Minibinder mutations against a C-type lectin domain-containing protein

The target was a C-type lectin domain-containing protein from Percomorphaceae, possibly a single domain of it.

Target sequence: QCSRCLPGWKEHASRCFFLSSVDKTWENARINCLDHKGDLAVVHNAEDQAFLTNMTFQFKKANPAWIGLQDLVKEGNFFWVNGDKLKLDVRFWRPGEPNNSVATWDTDQAGQDCVSMVPPDVVGPEGWMNNWDDISCTGKRHYICE

Starting binder sequence: QSQRETFRRLARYLMRIARLYAEQRARLSEEELRRIIGRLMSTSLIIFFGRNERLVQRLVERILDILERNRDEDVIERRIREALEEGVREQ

Computed backbone of the complex, before any changes:
Amino acid sequence: QCSRCLPGWKEHASRCFFLSSVDKTWENARINCLDHKGDLAVVHNAEDQAFLTNMTFQFKKANPAWIGLQDLVKEGNFFWVNGDKLKLDVRFWRPGEPNNSVATWDTDQAGQDCVSMVPPDVVGPEGWMNNWDDISCTGKRHYICE
Amino acid sequence: QSQRETFRRLARYLMRIARLYAEQRARLSEEELRRIIGRLMSTSLIIFFGRNERLVQRLVERILDILERNRDEDVIERRIREALEEGVREQ
């Protein structure tokens, strides 16, 4: 039960969420979430998406953040960290994403994409909900645990 | 063959996860490390084998044993790939 989240964690839909204060690669971010007996955040619906997007605005600016969506295991196919396939009706990509521009499997590092929320801070509200970006998993970003 | 290449890549990914976590959390007990790595592997295996919990758990235990008993990366990769191929036949 998550009605009493730990200090620094925020409650939503009977779940607890935490935005990191540090940047990590996707895999190291996931490991840190697992150390807190959780995992990277999963978006189940638009309400989750809106809550998590708002959460990325701490300290008066947007903080791009990893979520638990990736195609590392099966290239070209996005799965959540809980093993669920990305649903057709629960997709909040930025316009033009996923672009698959680095989806080559003949080099282990170049063909791997992870998903970050990148809320707009200079573009205006049109991208508030549609803010997922698929980028190299070796990039360092804040991350959201749940 | 296509399945063999797919499972070779999955084996490499599982090996990478195990190394990355072990390098970052060297202070954990062996039991805790095994449990956490096993959970990471389970979520990856579910993608290929579905939520067949008994099969996925057997594969996790076998892969962890292979990682613990071998040091040669080529041997580890081959043995994990073979275990995955056996898992398909057990479905």

All structures, and all verdicts on whether a mutation strengthened, weakened or maintained binding, were computed rather than measured.

1. R51A, in the binder loop after helix 2, ranked worse than the starting design, which remained the incumbent. The arginine had formed a salt bridge with target D84 and a hydrogen bond to the backbone of target N82. Alanine can supply neither, which probably explains why the mutant could not be placed reliably.

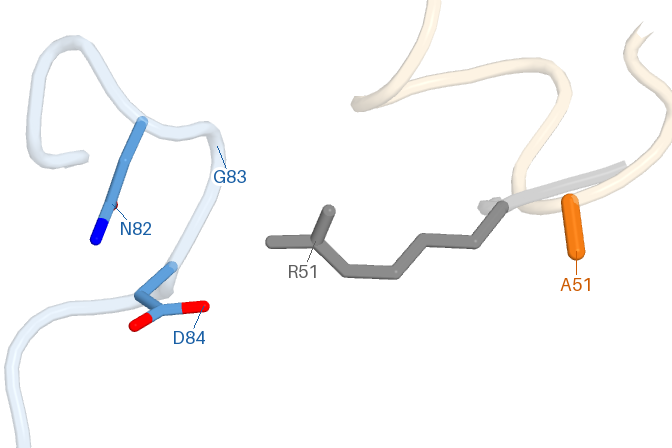
R51A beside target N82, G83 and D84, with the old side chain gray, the new one orange and target residues blue. Throughout, dashed lines are the polar contacts of just the one model drawn; the discussion ignores those that don't recur across predictions.

2. Y21R and Q24I, both in helix 1, together ranked far worse. Binder Y21 had rested against target I31, while Q24 had grazed target N28. Putting a charge beside the hydrophobic I31 may have hurt, but no dependable complex emerged, and the mutations' effects could not be separated.

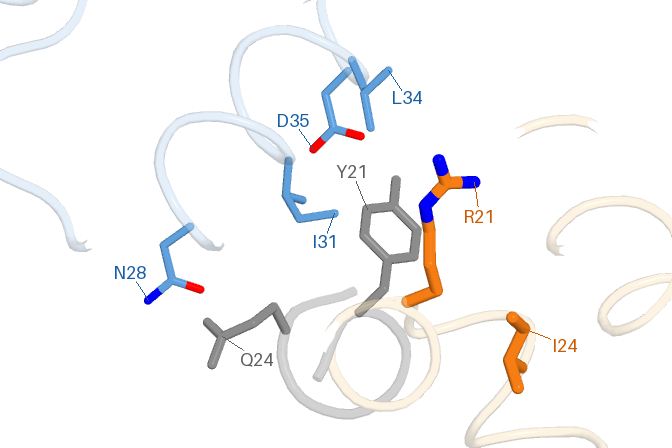
Y21R and Q24I with target N28, I31, L34 and D35.

3. With R16M in helix 1, the design ranked worse. The arginine had paired with target E27, and the mutant's placement was uncertain. Methionine keeps a long side chain but drops the charge, suggesting that the salt bridge was what mattered here.

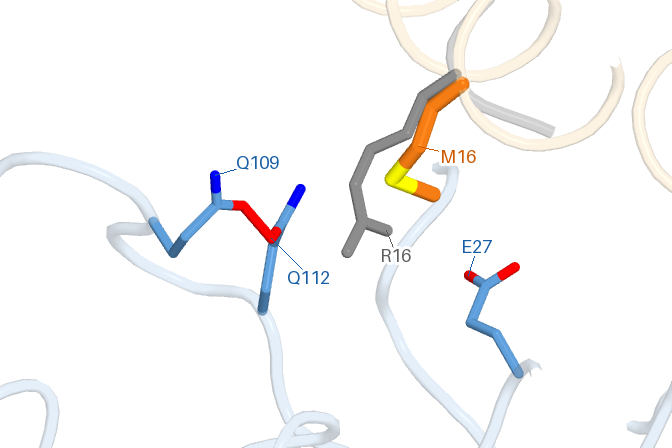
R16M with target E27, Q109 and Q112.

4. The helix 2 mutation I36F ranked worse. Binder I36 had lain against target L34. Phenylalanine is also hydrophobic, so its larger, rigid ring may simply have fitted poorly, although the model was too uncertain to show a clash.

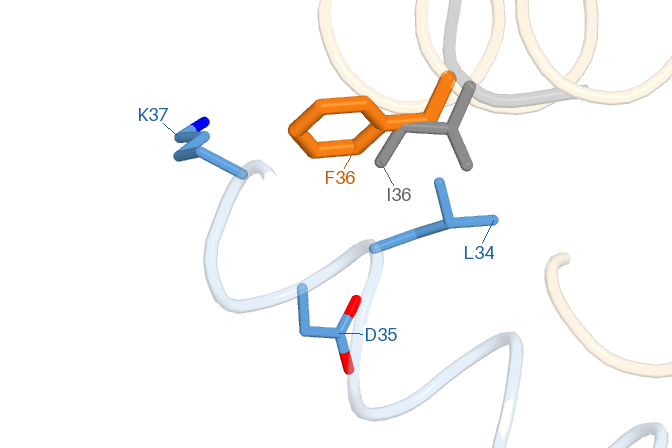
I36F near target L34, D35 and K37.

5. Q3R in helix 1, combined with L40M in helix 2, ranked better, and this mutant became the incumbent. Binder position 3 made no lasting target contact before or after. M40 kept the leucine's contacts with target R30 and L34 and also reached I31. A longer, more flexible nonpolar chain plausibly filled this patch better, though neither mutation was tested alone.

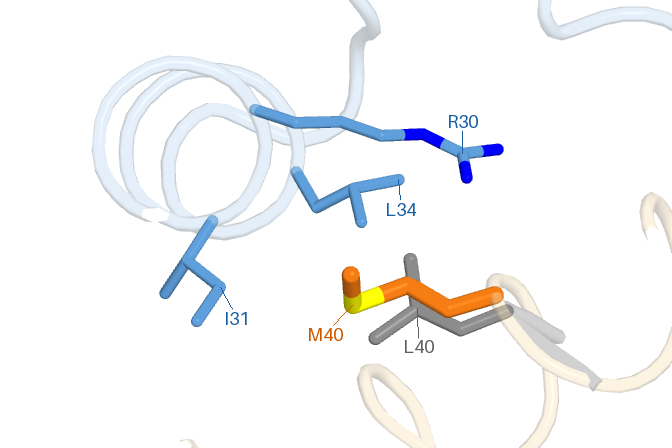
L40M with target R30, I31 and L34.

6. R27E, late in helix 1, ranked far worse than the new incumbent. Binder R27 had made a salt bridge with target D35. Reversing the charge presumably turned attraction into repulsion, and no trustworthy bound arrangement was found.

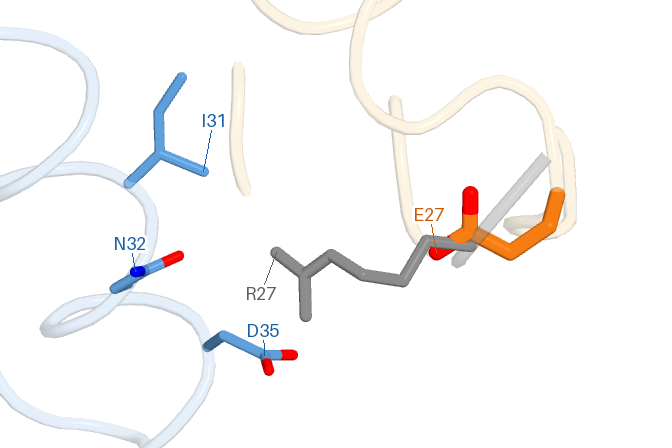
R27E, laid onto the earlier design's pose, with target I31, N32 and D35.

7. M40Q ranked far worse. The binder's methionine had sat against target R30, I31 and L34, whereas the mutant had no well-defined placement. Glutamine is similar in length, so the likely problem was burying a polar amide against a largely nonpolar surface.

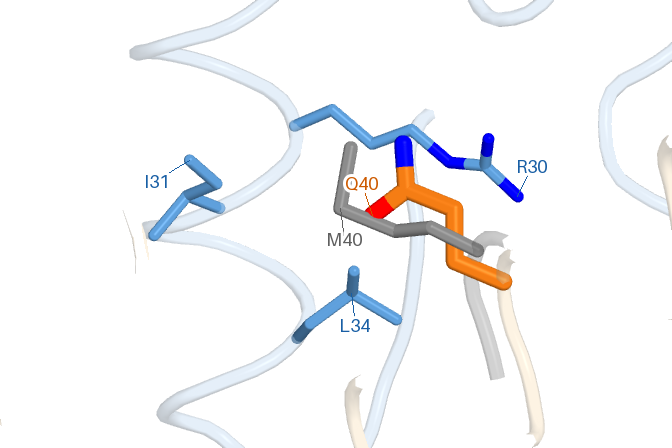
M40Q with target R30, I31 and L34.

8. The R27Q mutant ranked worse. The salt bridge to target D35 disappeared, and the glutamine found no stable partner. Binder Y13, Y21 and Q24 gained hydrogen bonds to target R30, D35 and N28 respectively, but binder L20 lost contact with target E27, as did binder I36 and R39 with target L34. A neutral residue cost less than an acidic one, consistent with D35 favoring a positive neighbor.

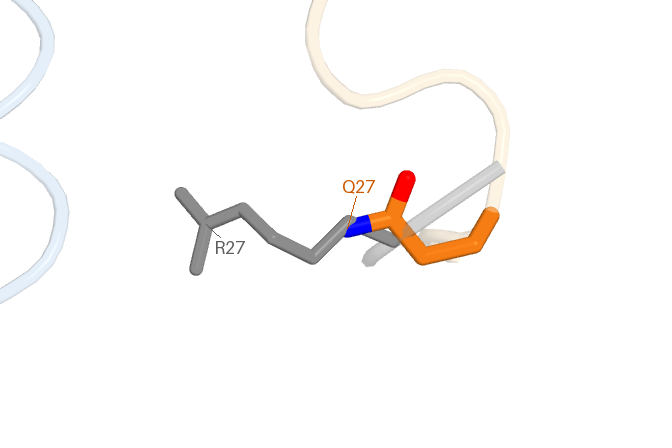
R27Q, with the old binder laid onto the new pose and no target residue close enough to draw.

9. Pairing R9L with Q24E in helix 1 gave a mutant that ranked far worse. Binder R9 had formed a salt bridge with target E75, and Q24 had leaned on target I31. Losing that bridge, or placing an acid against a hydrophobic residue, could have been responsible; the complex was too poorly defined to tell.

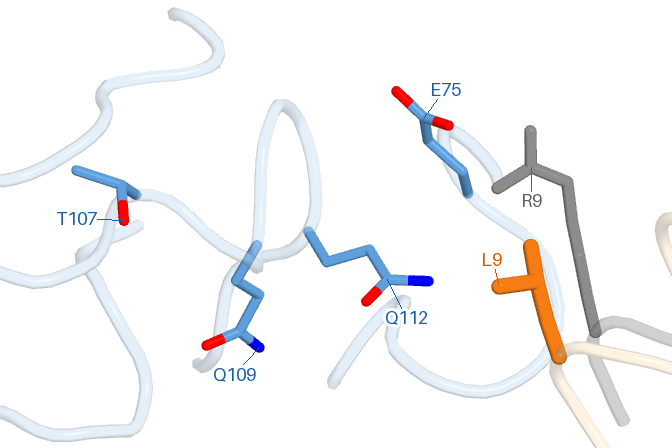
R9L with target E75, T107, Q109 and Q112.

10. L28F, in the loop between helices 1 and 2, ranked far better and was carried forward. The leucine had only brushed target D35, while phenylalanine settled against both I31 and D35, apparently because its ring spanned a gap to the target helix. Binder R35 also gained contact with target K37, and binder R39 came near the similarly charged target R30.

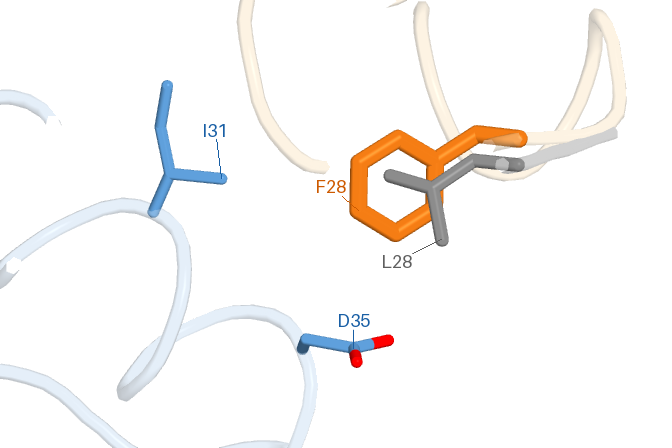
L28F with target I31 and D35.

11. E5R, early in helix 1, ranked better and joined the incumbent. The binder's glutamate had been close to target E75, while the arginine made no persistent contact. The gain therefore probably reflected relief of repulsion between acids, perhaps helped by a new hydrogen bond from binder Y13 to target E27.

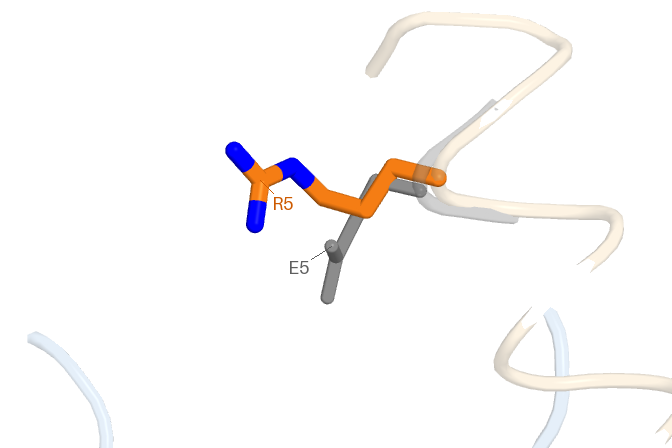
E5R, with no target residue near enough to be shown.

12. R9S ranked about the same, so the incumbent stayed. Binder R9 had by now made hydrogen bonds to the backbones of target D71, L72, V73 and G111, contacted V73 and E75, and formed a salt bridge with E75. Serine kept only the V73 contact, and the bond from binder Y13 to target E27 also went. The contacts did not explain why so much loss cost so little.

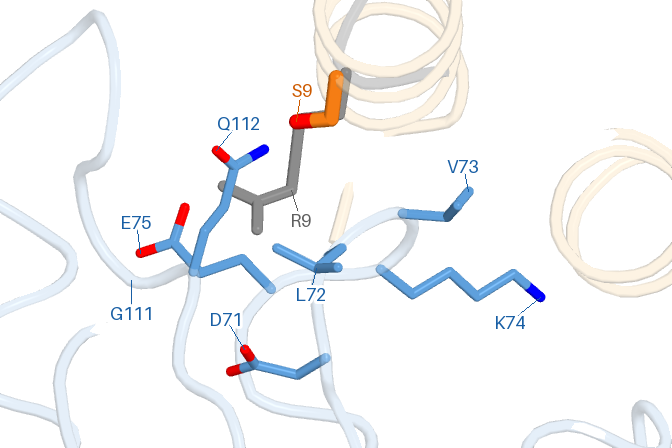
R9S with target D71, L72, V73, K74, E75, G111 and Q112.

13. R9L together with S44M in helix 2 ranked about level and was not kept. Binder L9 retained only target V73, while M44 reached target W26, Q70, L72 and V73, where serine had scarcely met V73. Binder Q1 lost its packing against target E75, and Y13 its bond to target E27. Gains may have offset losses, or neither mutation mattered much. The result cast suspicion on Q24E in mutant 9, though the backgrounds differed.

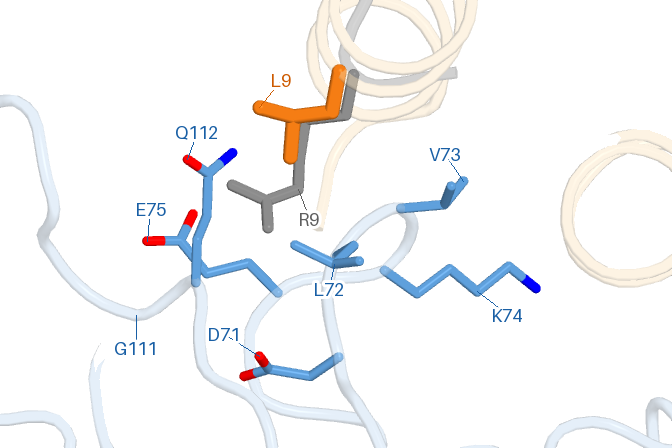
R9L with target D71, L72, V73, K74, E75, G111 and Q112.

14. L20G, midway along helix 1, ranked far worse. Leucine had covered target E27 and I31, but glycine hardly reached I31. Binder Q1 lost hold of target E75 and T6 of target V73, while binder Y13 and F48 picked up V73 and R16 bonded to target Q109. Lost hydrophobic packing and glycine's tendency to destabilize helices were both plausible causes.

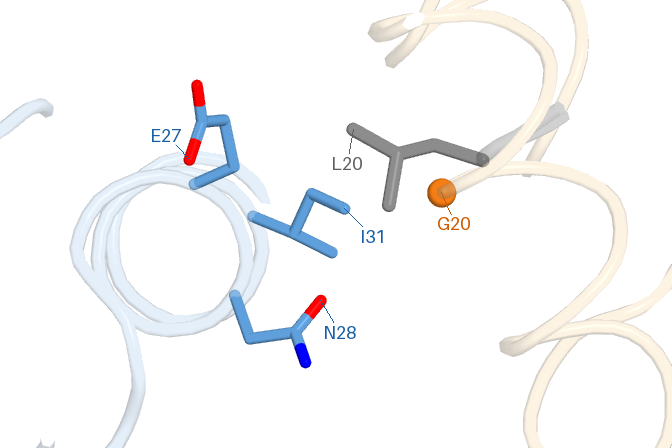
L20G with target E27, N28 and I31.

15. R9N left the ranking essentially unchanged, and the incumbent stood. Asparagine touched target V73 and bonded to its backbone, without the rest of the arginine's network. As with serine, this suggested that the network added little, perhaps because exposed polar groups interact nearly as well with water.

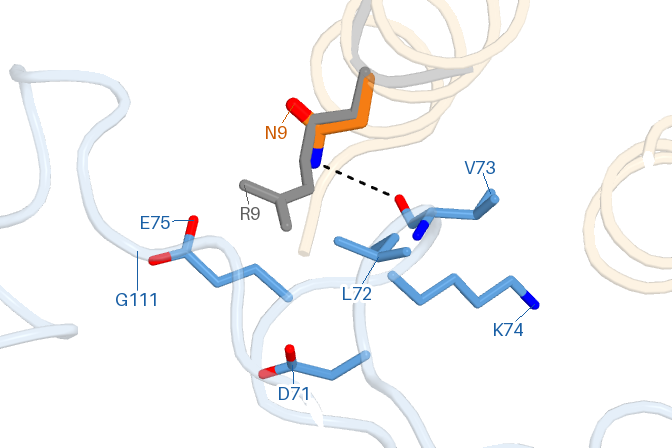
R9N with target D71, L72, V73, K74, E75 and G111.

16. The helix 1 mutation Y13F ranked on a par with the incumbent and was not adopted. Removing the hydroxyl ended the hydrogen bond to target E27, while the ring stayed against target L72. That bond thus appeared dispensable, which also made it a less likely source of the gain from E5R.

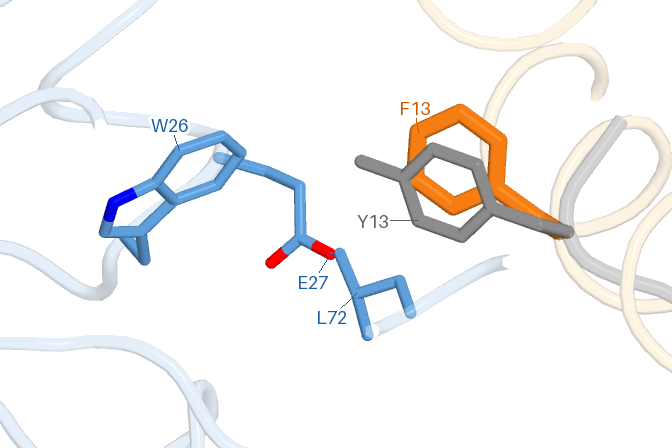
Y13F with target W26, E27 and L72.

17. R35E and R39L in helix 2 jointly ranked far worse. Binder R35 had bonded to the backbone of target L34 and lain against target K37; glutamate held neither. Leucine at binder position 39 kept L34 but lost the salt bridge to target D39. Elsewhere, binder Q1 left target E75, and binder Y13 and F48 replaced T6 on target V73. The losses seemingly outweighed any relief of repulsion from target K37 and R30, though neither mutation could be singled out.

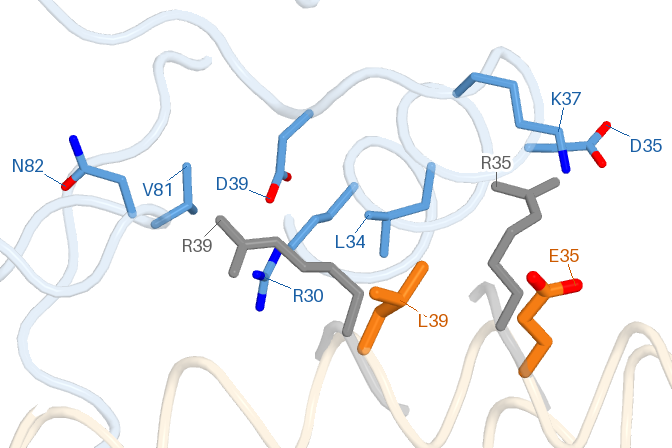
R35E and R39L with target R30, L34, D35, K37, D39, V81 and N82.

18. With F28R, the design ranked about the same, and phenylalanine was retained. The arginine traded packing against target I31 and D35 for a salt bridge to D35. Binder R27 lost its own bridge to D35 and its bond to target N32, binder I36 lost contact with D35, and binder R9 gained a bridge to target D113. The new charge pairs may have roughly repaid these losses.

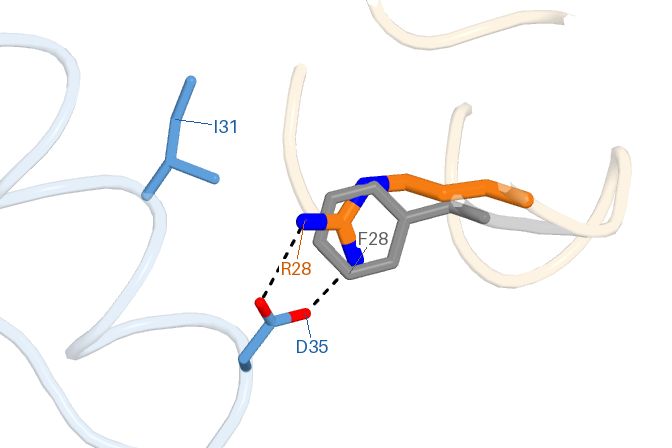
F28R with target I31 and D35.

19. R39W and T43W, both in helix 2, ranked far worse. Binder R39 had contacted target L34 and paired with target D39, while T43 had bonded to target R30 and to the backbone of V81, against which it also sat. The bulky rings probably crowded this region and removed polar contacts, but no reliable complex was obtained, and either mutation could have been responsible.

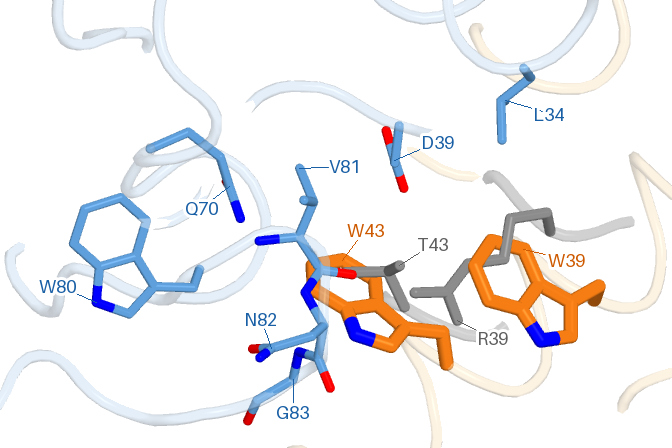
R39W and T43W with target L34, D39, Q70, W80, V81, N82 and G83.

The best design overall was mutant 11, which carried Q3R, E5R, L28F and L40M. It ranked far better than the start, with a confidently predicted interface.

Final binder sequence: QSRRRTFRRLARYLMRIARLYAEQRARFSEEELRRIIGRMMSTSLIIFFGRNERLVQRLVERILDILERNRDEDVIERRIREALEEGVREQ

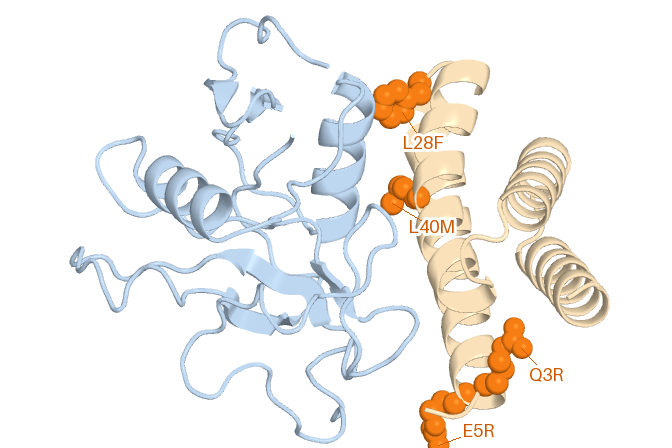
The final complex, with the target pale blue, the binder pale orange and side chains that differ from the start as orange spheres.

The predictions favored nonpolar coverage of the target helix around I31 and L34, supplied by binder L20, F28, I36 and M40. Fit appeared to matter as well as hydrophobicity: phenylalanine helped greatly at position 28, where arginine did about as well through different contacts, but hurt at 36. Glycine at 20 and glutamine at 40 were strongly disfavored.

Around that patch, the predictions favored positive side chains facing the target's acids, with binder R16 at target E27, binder R27 at target D35 and binder R51 at target D84. Arginine was also preferred to glutamate at binder position 5, where the acid had sat near target E75. Binder Y21, Q24, R35, R39 and T43 were changed only in double mutants, all of which ranked far worse, so keeping them is the cautious choice. There was more freedom at binder position 9, where serine or asparagine sufficed beside target V73, and at 13, where a ring without the hydroxyl served against target L72. The clearest things to avoid for predicted binding were an acid facing target D35, removal of the arginines at binder positions 16, 27 and 51, and loss of nonpolar bulk at 20 and 40.